# Substitutions in a minibinder against an SH3b domain

The target is an SH3b domain-containing protein from Synechococcus lacustris.

Target sequence: MALVLLFFYPHSIWLPSLLGSPANVCNADFQVSLRVGPNQRFPVITTLPNGTPLQLIRRQFNQLGQEWSLVNAGGAEGFIPSGPVCS

Starting minibinder: GDFKRYKFRMRVPEGDEEKWYRFHLVIDEEEGEAYAWASEEDKPSLYVPDDIEAKYNPDEDTVDITIFGNTYRVDLRKLQ

Here is the predicted structure of the unmutated complex.
Amino acid sequence: MALVLLFFYPHSIWLPSLLGSPANVCNADFQVSLRVGPNQRFPVITTLPNGTPLQLIRRQFNQLGQEWSLVNAGGAEGFIPSGPVCS
Amino acid sequence: GDFKRYKFRMRVPEGDEEKWYRFHLVIDEEEGEAYAWASEEDKPSLYVPDDIEAKYNPDEDTVDITIFGNTYRVDLRKLQ
């Protein structure tokens, strides 16, 4: 009896798809507002300094053709404009 | 702030048709405010319409969502 299948996969099998992609804030001169929704009309949750690590979950467009990124920043989930998101 | 977030789907009349929309709802209980956006299920990457209105009714635990000029009352106790 050989149990060969289990010795290298325990963490990779359980990585959830909800982690998104690694990214960071790349606005050199300004902080970026993390908002509750994908438009400037939505309230600010917090501001994110340049270089803040992000998990990029997905991208959406609003009706004005502006792209917003759904991100997680240090446990806070919200939207920022896609421009200041670097991968 | 503490924001409560809800996701749900609802059939929305649009002209002579009804289409499924995925709604995202955020409740700010501290300020008594609600915020919403939605996309048609067949176009999940495009948020339409741009000006969905939401009004929180804390005494009833409901939200009035206005989309395409029609208002729908959503019972928050029935959402996950």

All structures here are computed, and every statement about binding is a prediction drawn from them, not a measurement.

## Y35M and D50H

What do Y35M and D50H do to the starting design, our first incumbent? They are predicted to weaken binding, and no reliable pose emerges. In the incumbent, binder Tyr35 lies against target Phe42 and Pro43, while binder Asp50 hydrogen-bonds to target Asn39. Losing either the ring or the carboxylate could be responsible.

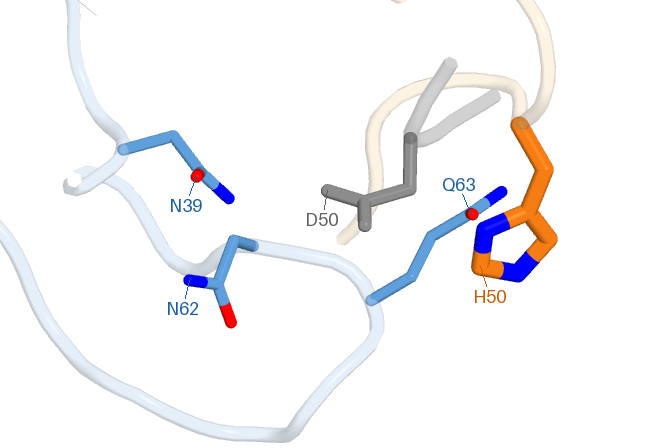
D50H overlaid on the earlier pose near target Asn39, Asn62 and Gln63, with the old side chain gray, the new one orange and target residues blue. Each close-up shows one of several predicted models, with close polar atoms joined by dashes; the text goes by what most predictions agree on, which may be fewer bonds.

## F3Y and D50E

How do the conservative substitutions F3Y and D50E fare? Predicted affinity stays about level. Binder Tyr3 keeps phenylalanine's contact with target Val36 but loses Ile45. The longer Glu50 still bonds to target Asn39 and reaches Leu64, but gives up backbone hydrogen bonds to Arg41 and Gln63.

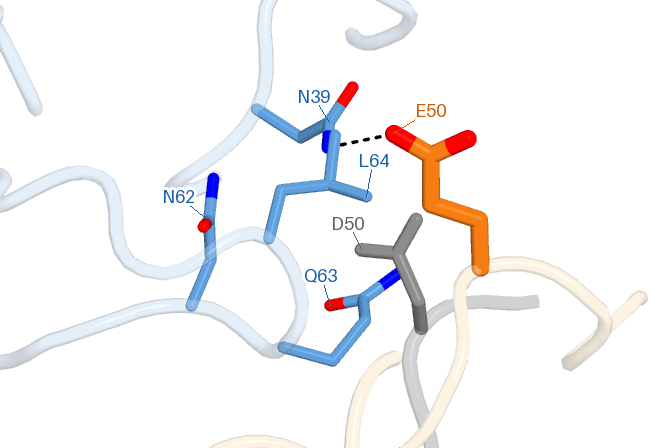
D50E beside target Asn39, Asn62, Gln63 and Leu64.

## V26A and Y35W

What if V26A shrinks one strand residue while Y35W enlarges another? The modelled interaction gets stronger, and this design becomes the incumbent. Binder Ala26 still touches target Val36, and Trp35 still meets target Phe42 and Pro43. The broader indole may cover them better, though neither substitution is isolated and some contacts elsewhere disappear.

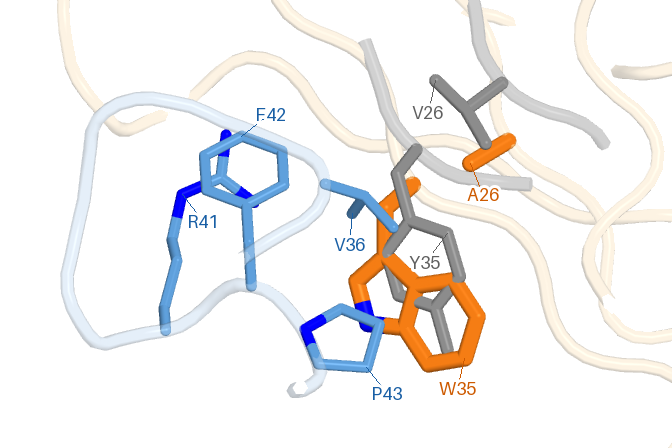
Y35W and V26A with target Val36, Arg41, Phe42 and Pro43.

## F3Y and D50E with Trp35

Do F3Y and D50E behave the same way in this background? Here they are predicted to impair binding. Binder Tyr3 retains target Val36 and Pro43. Glu50 keeps the bond to target Asn39 but trades Gln63 for Leu64, and binder Tyr47 loses target Asn62. The effect of a pair can evidently depend on its surroundings.

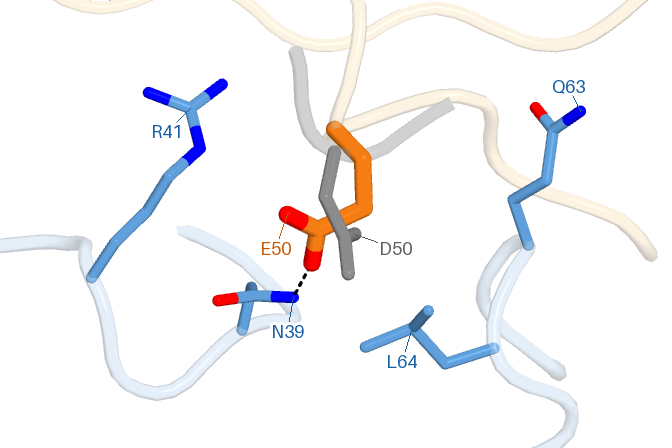
D50E among target Asn39, Arg41, Gln63 and Leu64.

## F3M and W35M

Can methionine replace aromatic rings, as in F3M and W35M? Predicted affinity falls sharply, with no dependable pose. Binder Phe3 and Trp35 both lean on target Pro43, as well as on Val36 and Phe42 respectively. Flexible chains probably substitute poorly for these flat faces.

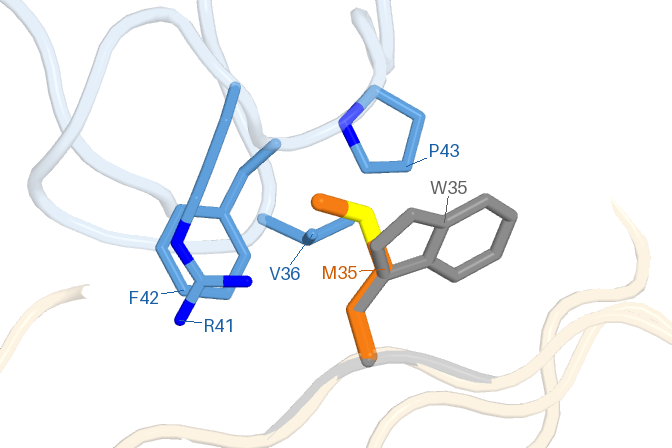
W35M overlaid on the earlier pose, with target Val36, Arg41, Phe42 and Pro43.

## G1D and F3Y

What happens when G1D and F3Y make the amino terminus more polar? The design is predicted to bind worse. Binder Gly1 has a backbone hydrogen bond with target Ile45, whereas Asp1 finds no lasting partner. Binder Tyr3 loses target Pro43, and Ala26 slips off target Val36.

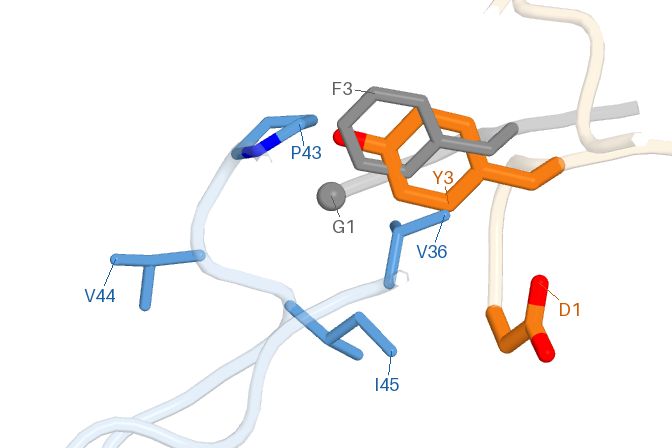
F3Y and G1D near target Val36, Pro43, Val44 and Ile45.

## A26G and Y47F

How much do the small trims A26G and Y47F matter? The modelled interaction gets much weaker, and the binder's placement is uncertain. Gone are the methyl that touches target Val36 and the hydroxyl of a ring lying against target Pro38, Phe61 and Asn62. Glycine may also destabilize the binder's strand.

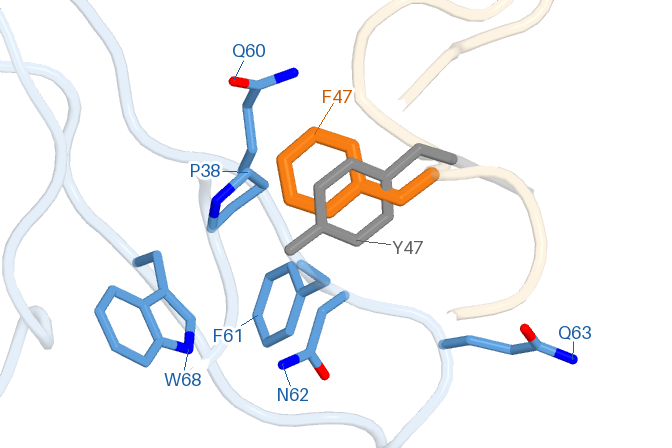
Y47F overlaid on the earlier pose, with target Pro38, Gln60, Phe61, Asn62, Gln63 and Trp68.

## Y47Q and D50N

What about placing amides in the binder's loop with Y47Q and D50N? Predicted binding is essentially unchanged. Binder Gln47 keeps target Pro38 and Asn62 and adds backbone hydrogen bonds with Phe61 and Gln63, perhaps offsetting Asn50's loss of the bond to target Asn39. In this pairing, a ring at 47 is dispensable.

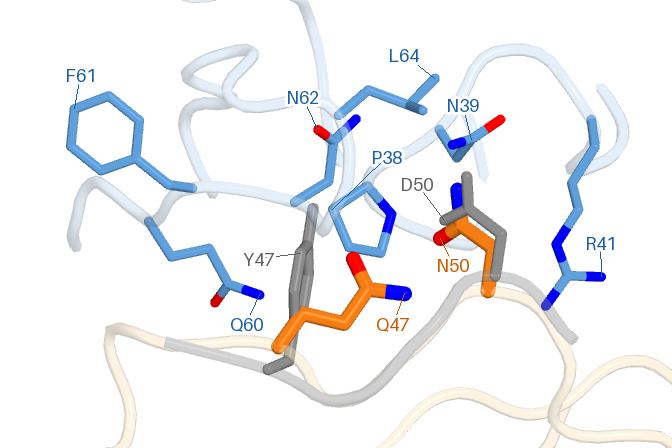
Y47Q and D50N with target Pro38, Asn39, Arg41, Gln60, Phe61, Asn62 and Leu64.

## R5V and W35V

Does valine, a good strand former, serve in R5V and W35V? The pair is predicted to weaken binding greatly, and no trustworthy pose is found. Valine cannot reproduce binder Arg5's hydrogen bond to the backbone of target Glu77, and it offers target Phe42 and Pro43 far less surface than tryptophan.

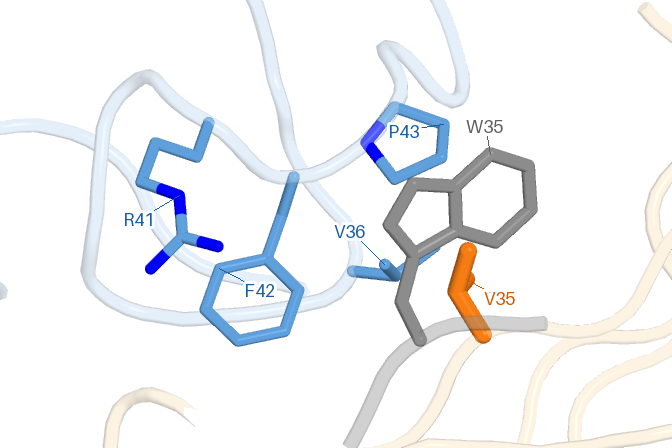
W35V near target Val36, Arg41, Phe42 and Pro43.

## W35M and D50Q

What follows from combining W35M with D50Q? Predicted affinity drops steeply, and the complex is unresolved. Binder position 50 loses its charge beside target Asn39, and position 35 its ring. Since neutral Asn50 is tolerated alongside Gln47, the missing ring is the likelier cause.

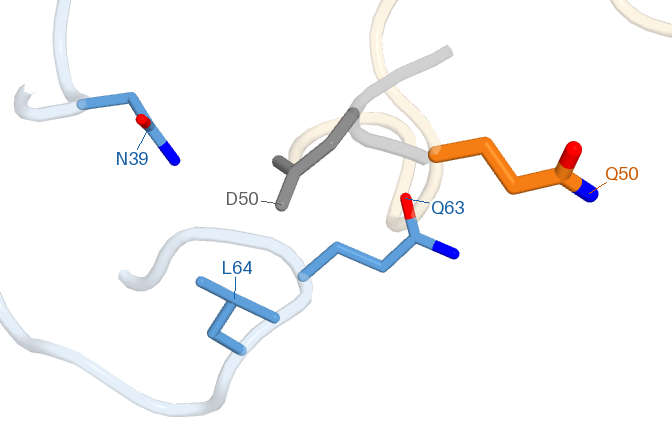
D50Q overlaid on the earlier pose, with target Asn39, Gln63 and Leu64.

## G1I and W35K

How does the binder respond to G1I and W35K? It is predicted to bind far worse, without a convincing pose. Lysine replaces the ring facing nonpolar target Phe42 and Pro43 with a charged chain, and isoleucine may hinder the terminal backbone bond to target Ile45.

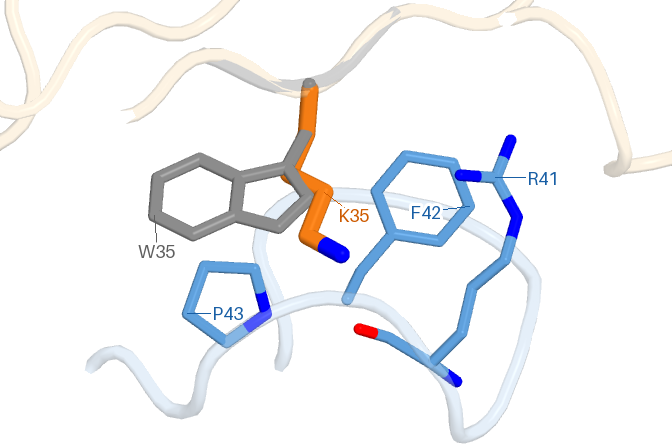
W35K overlaid on the earlier pose, with target Arg41, Phe42 and Pro43.

## L46S and P49L

What do L46S and P49L bring to the loop? Predicted affinity rises sharply, making this the incumbent. Binder Leu46 only grazes target Phe61, so serine's lack of steady contact sacrifices little. Leu49 rests against target Gln63, which proline merely brushes. Binder Val48 and Asp50 also gain packing on target Pro38 and Asn39 respectively. Removing proline may let the loop settle closer, but the two substitutions cannot be separated.

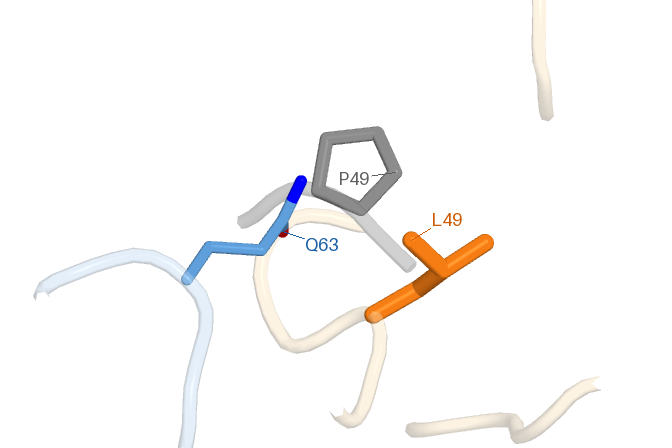
P49L beside target Gln63, with the old binder overlaid on the new pose.

## R5H and I52E

Where do R5H and I52E take the design? The modelled interaction becomes far weaker. The shorter binder His5 loses the bond to target Glu77's backbone and only skims Val36, while binder Phe3 loses target Ile45. Binder Glu52 gains a backbone hydrogen bond to target Arg41, which isoleucine scarcely touches, but this apparently does not compensate.

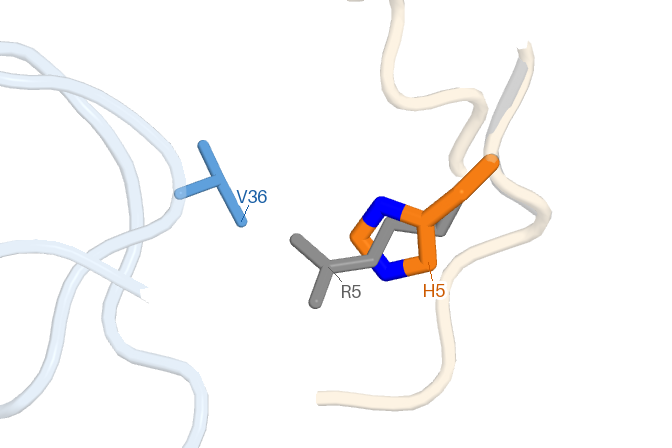
R5H near target Val36, with the old binder overlaid on the new pose.

## A26V and D51W

Is there room for the added bulk of A26V and D51W? They are predicted to impair binding severely. Binder Val26 still touches target Val36, and Trp51 keeps the backbone bond to target Gln63. Binder Asp50 gains a bond to that residue's backbone, while Phe3 loses target Ile45. These modest shifts do not explain so large a drop.

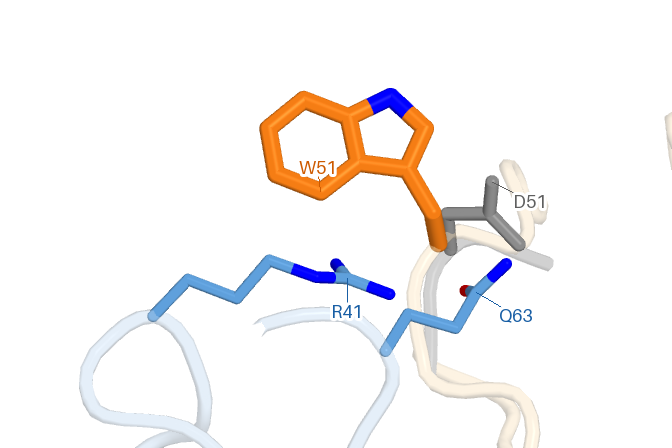
D51W with target Arg41 and Gln63.

## W35V and W37Q

What if W35V and W37Q replace neighbouring tryptophans? Predicted binding weakens drastically, leaving no credible pose. Binder Trp37 bonds to target Val36's backbone and lies against Pro38, Phe42 and Phe79. With Trp35 also gone, this hydrophobic patch probably lacks cover.

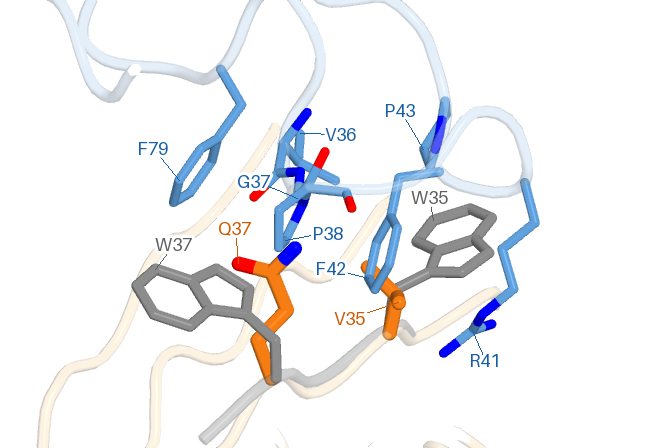
W37Q and W35V overlaid on the earlier pose, with target Val36, Gly37, Pro38, Arg41, Phe42, Pro43 and Phe79.

## W37Y and D51E

How do W37Y and D51E compare with the incumbent? They are predicted to improve binding, and both are carried forward. Binder Tyr37 gives up target Val36 and Phe42 but keeps Pro38 and Phe79 and adds Gly37. The longer Glu51 now packs against target Gln63 while retaining its backbone bond, and binder Ser46 gains a backbone bond with target Phe61. Either substitution could drive the gain.

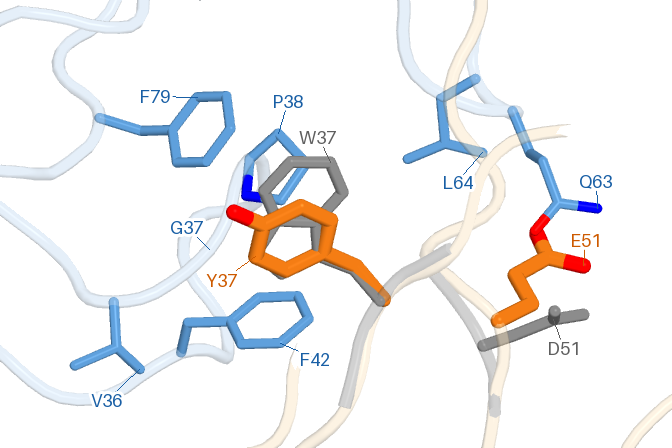
W37Y and D51E with target Val36, Gly37, Pro38, Phe42, Gln63, Leu64 and Phe79.

## W35S and Y47T

Can the small hydroxyl side chains of W35S and Y47T do the work of rings? Predicted affinity falls a long way. Binder Ser35 touches target Phe42 but no longer Pro43. Thr47 contacts target Asn62 and Gln63 in place of tyrosine's glancing contacts, yet binder Ser46, Val48 and Asp50 lose their holds on target Phe61, Asn62 and Pro38 respectively.

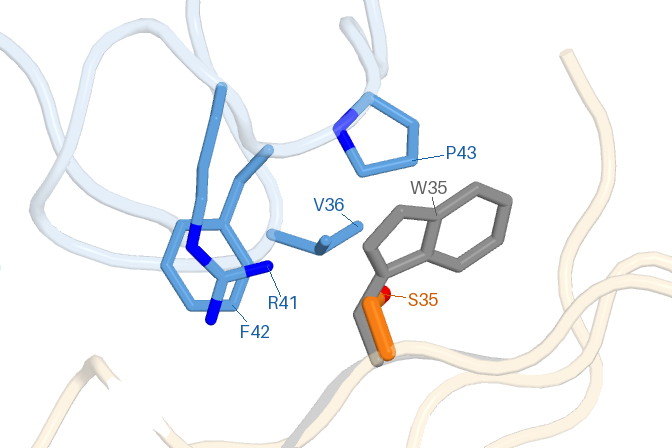
W35S near target Val36, Arg41, Phe42 and Pro43.

## R5Y and A26W

What comes of adding rings with R5Y and A26W? The design is predicted to bind much worse, and its pose is uncertain. Tyrosine replaces the arginine that bonds to target Glu77's backbone, and tryptophan may crowd the spot where binder Ala26 meets target Val36.

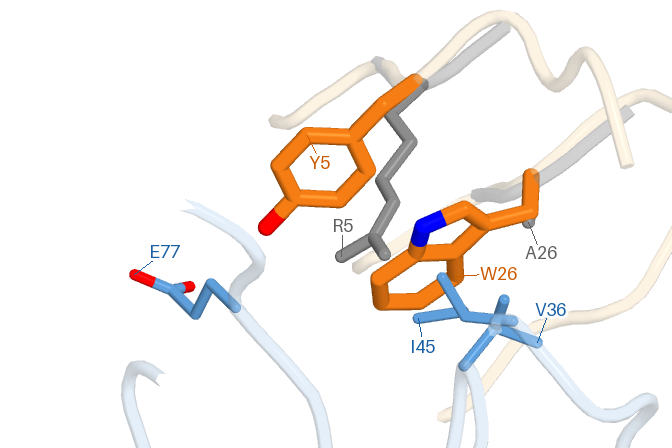
A26W and R5Y overlaid on the earlier pose, with target Val36, Ile45 and Glu77.

## What the target wants

The best design carries V26A, Y35W, W37Y, L46S, P49L and D51E. It has a confidently modelled interface and is predicted to bind far better than the start.

Final sequence: GDFKRYKFRMRVPEGDEEKWYRFHLAIDEEEGEAWAYASEEDKPSSYVLDEIEAKYNPDEDTVDITIFGNTYRVDLRKLQ

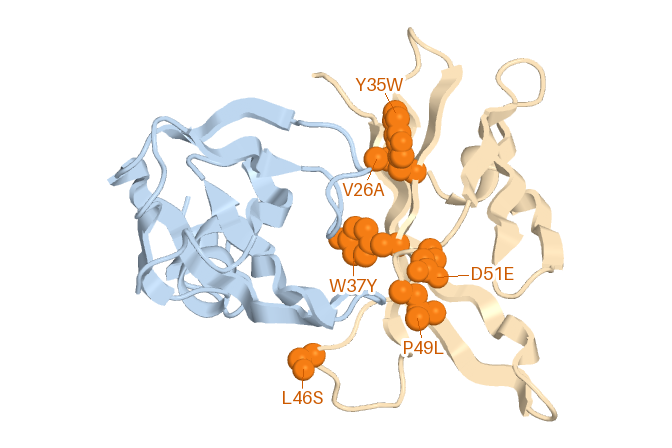
The final complex, with the target pale blue, the binder pale orange and side chains that differ from the start as orange spheres.

Because substitutions come in pairs, single-position preferences are inferences. The predictions favor aromatic cover for the target loop from Val36 to Pro43: binder Trp35 on target Phe42 and Pro43, Tyr37 on target Gly37, Pro38 and Phe79, and Phe3 on target Val36, Pro43 and Ile45. They also favor a small Ala26 against target Val36, an Arg5 reaching target Glu77's backbone, and an unchanged Gly1, whose backbone finally pairs with target Val44.

In the binder's loop, they favor Ser46 and Val48 making backbone bonds with target Phe61, Leu49 and Glu51 against target Gln63, and a short Asp50 bonding to target Asn39, Arg41 and Gln63.

Above all, the predictions argue against a nonaromatic residue at binder position 35, since every design with one is predicted to bind worse. They also discourage replacing Arg5, putting glycine or anything larger than alanine at 26, and placing tryptophan at 51.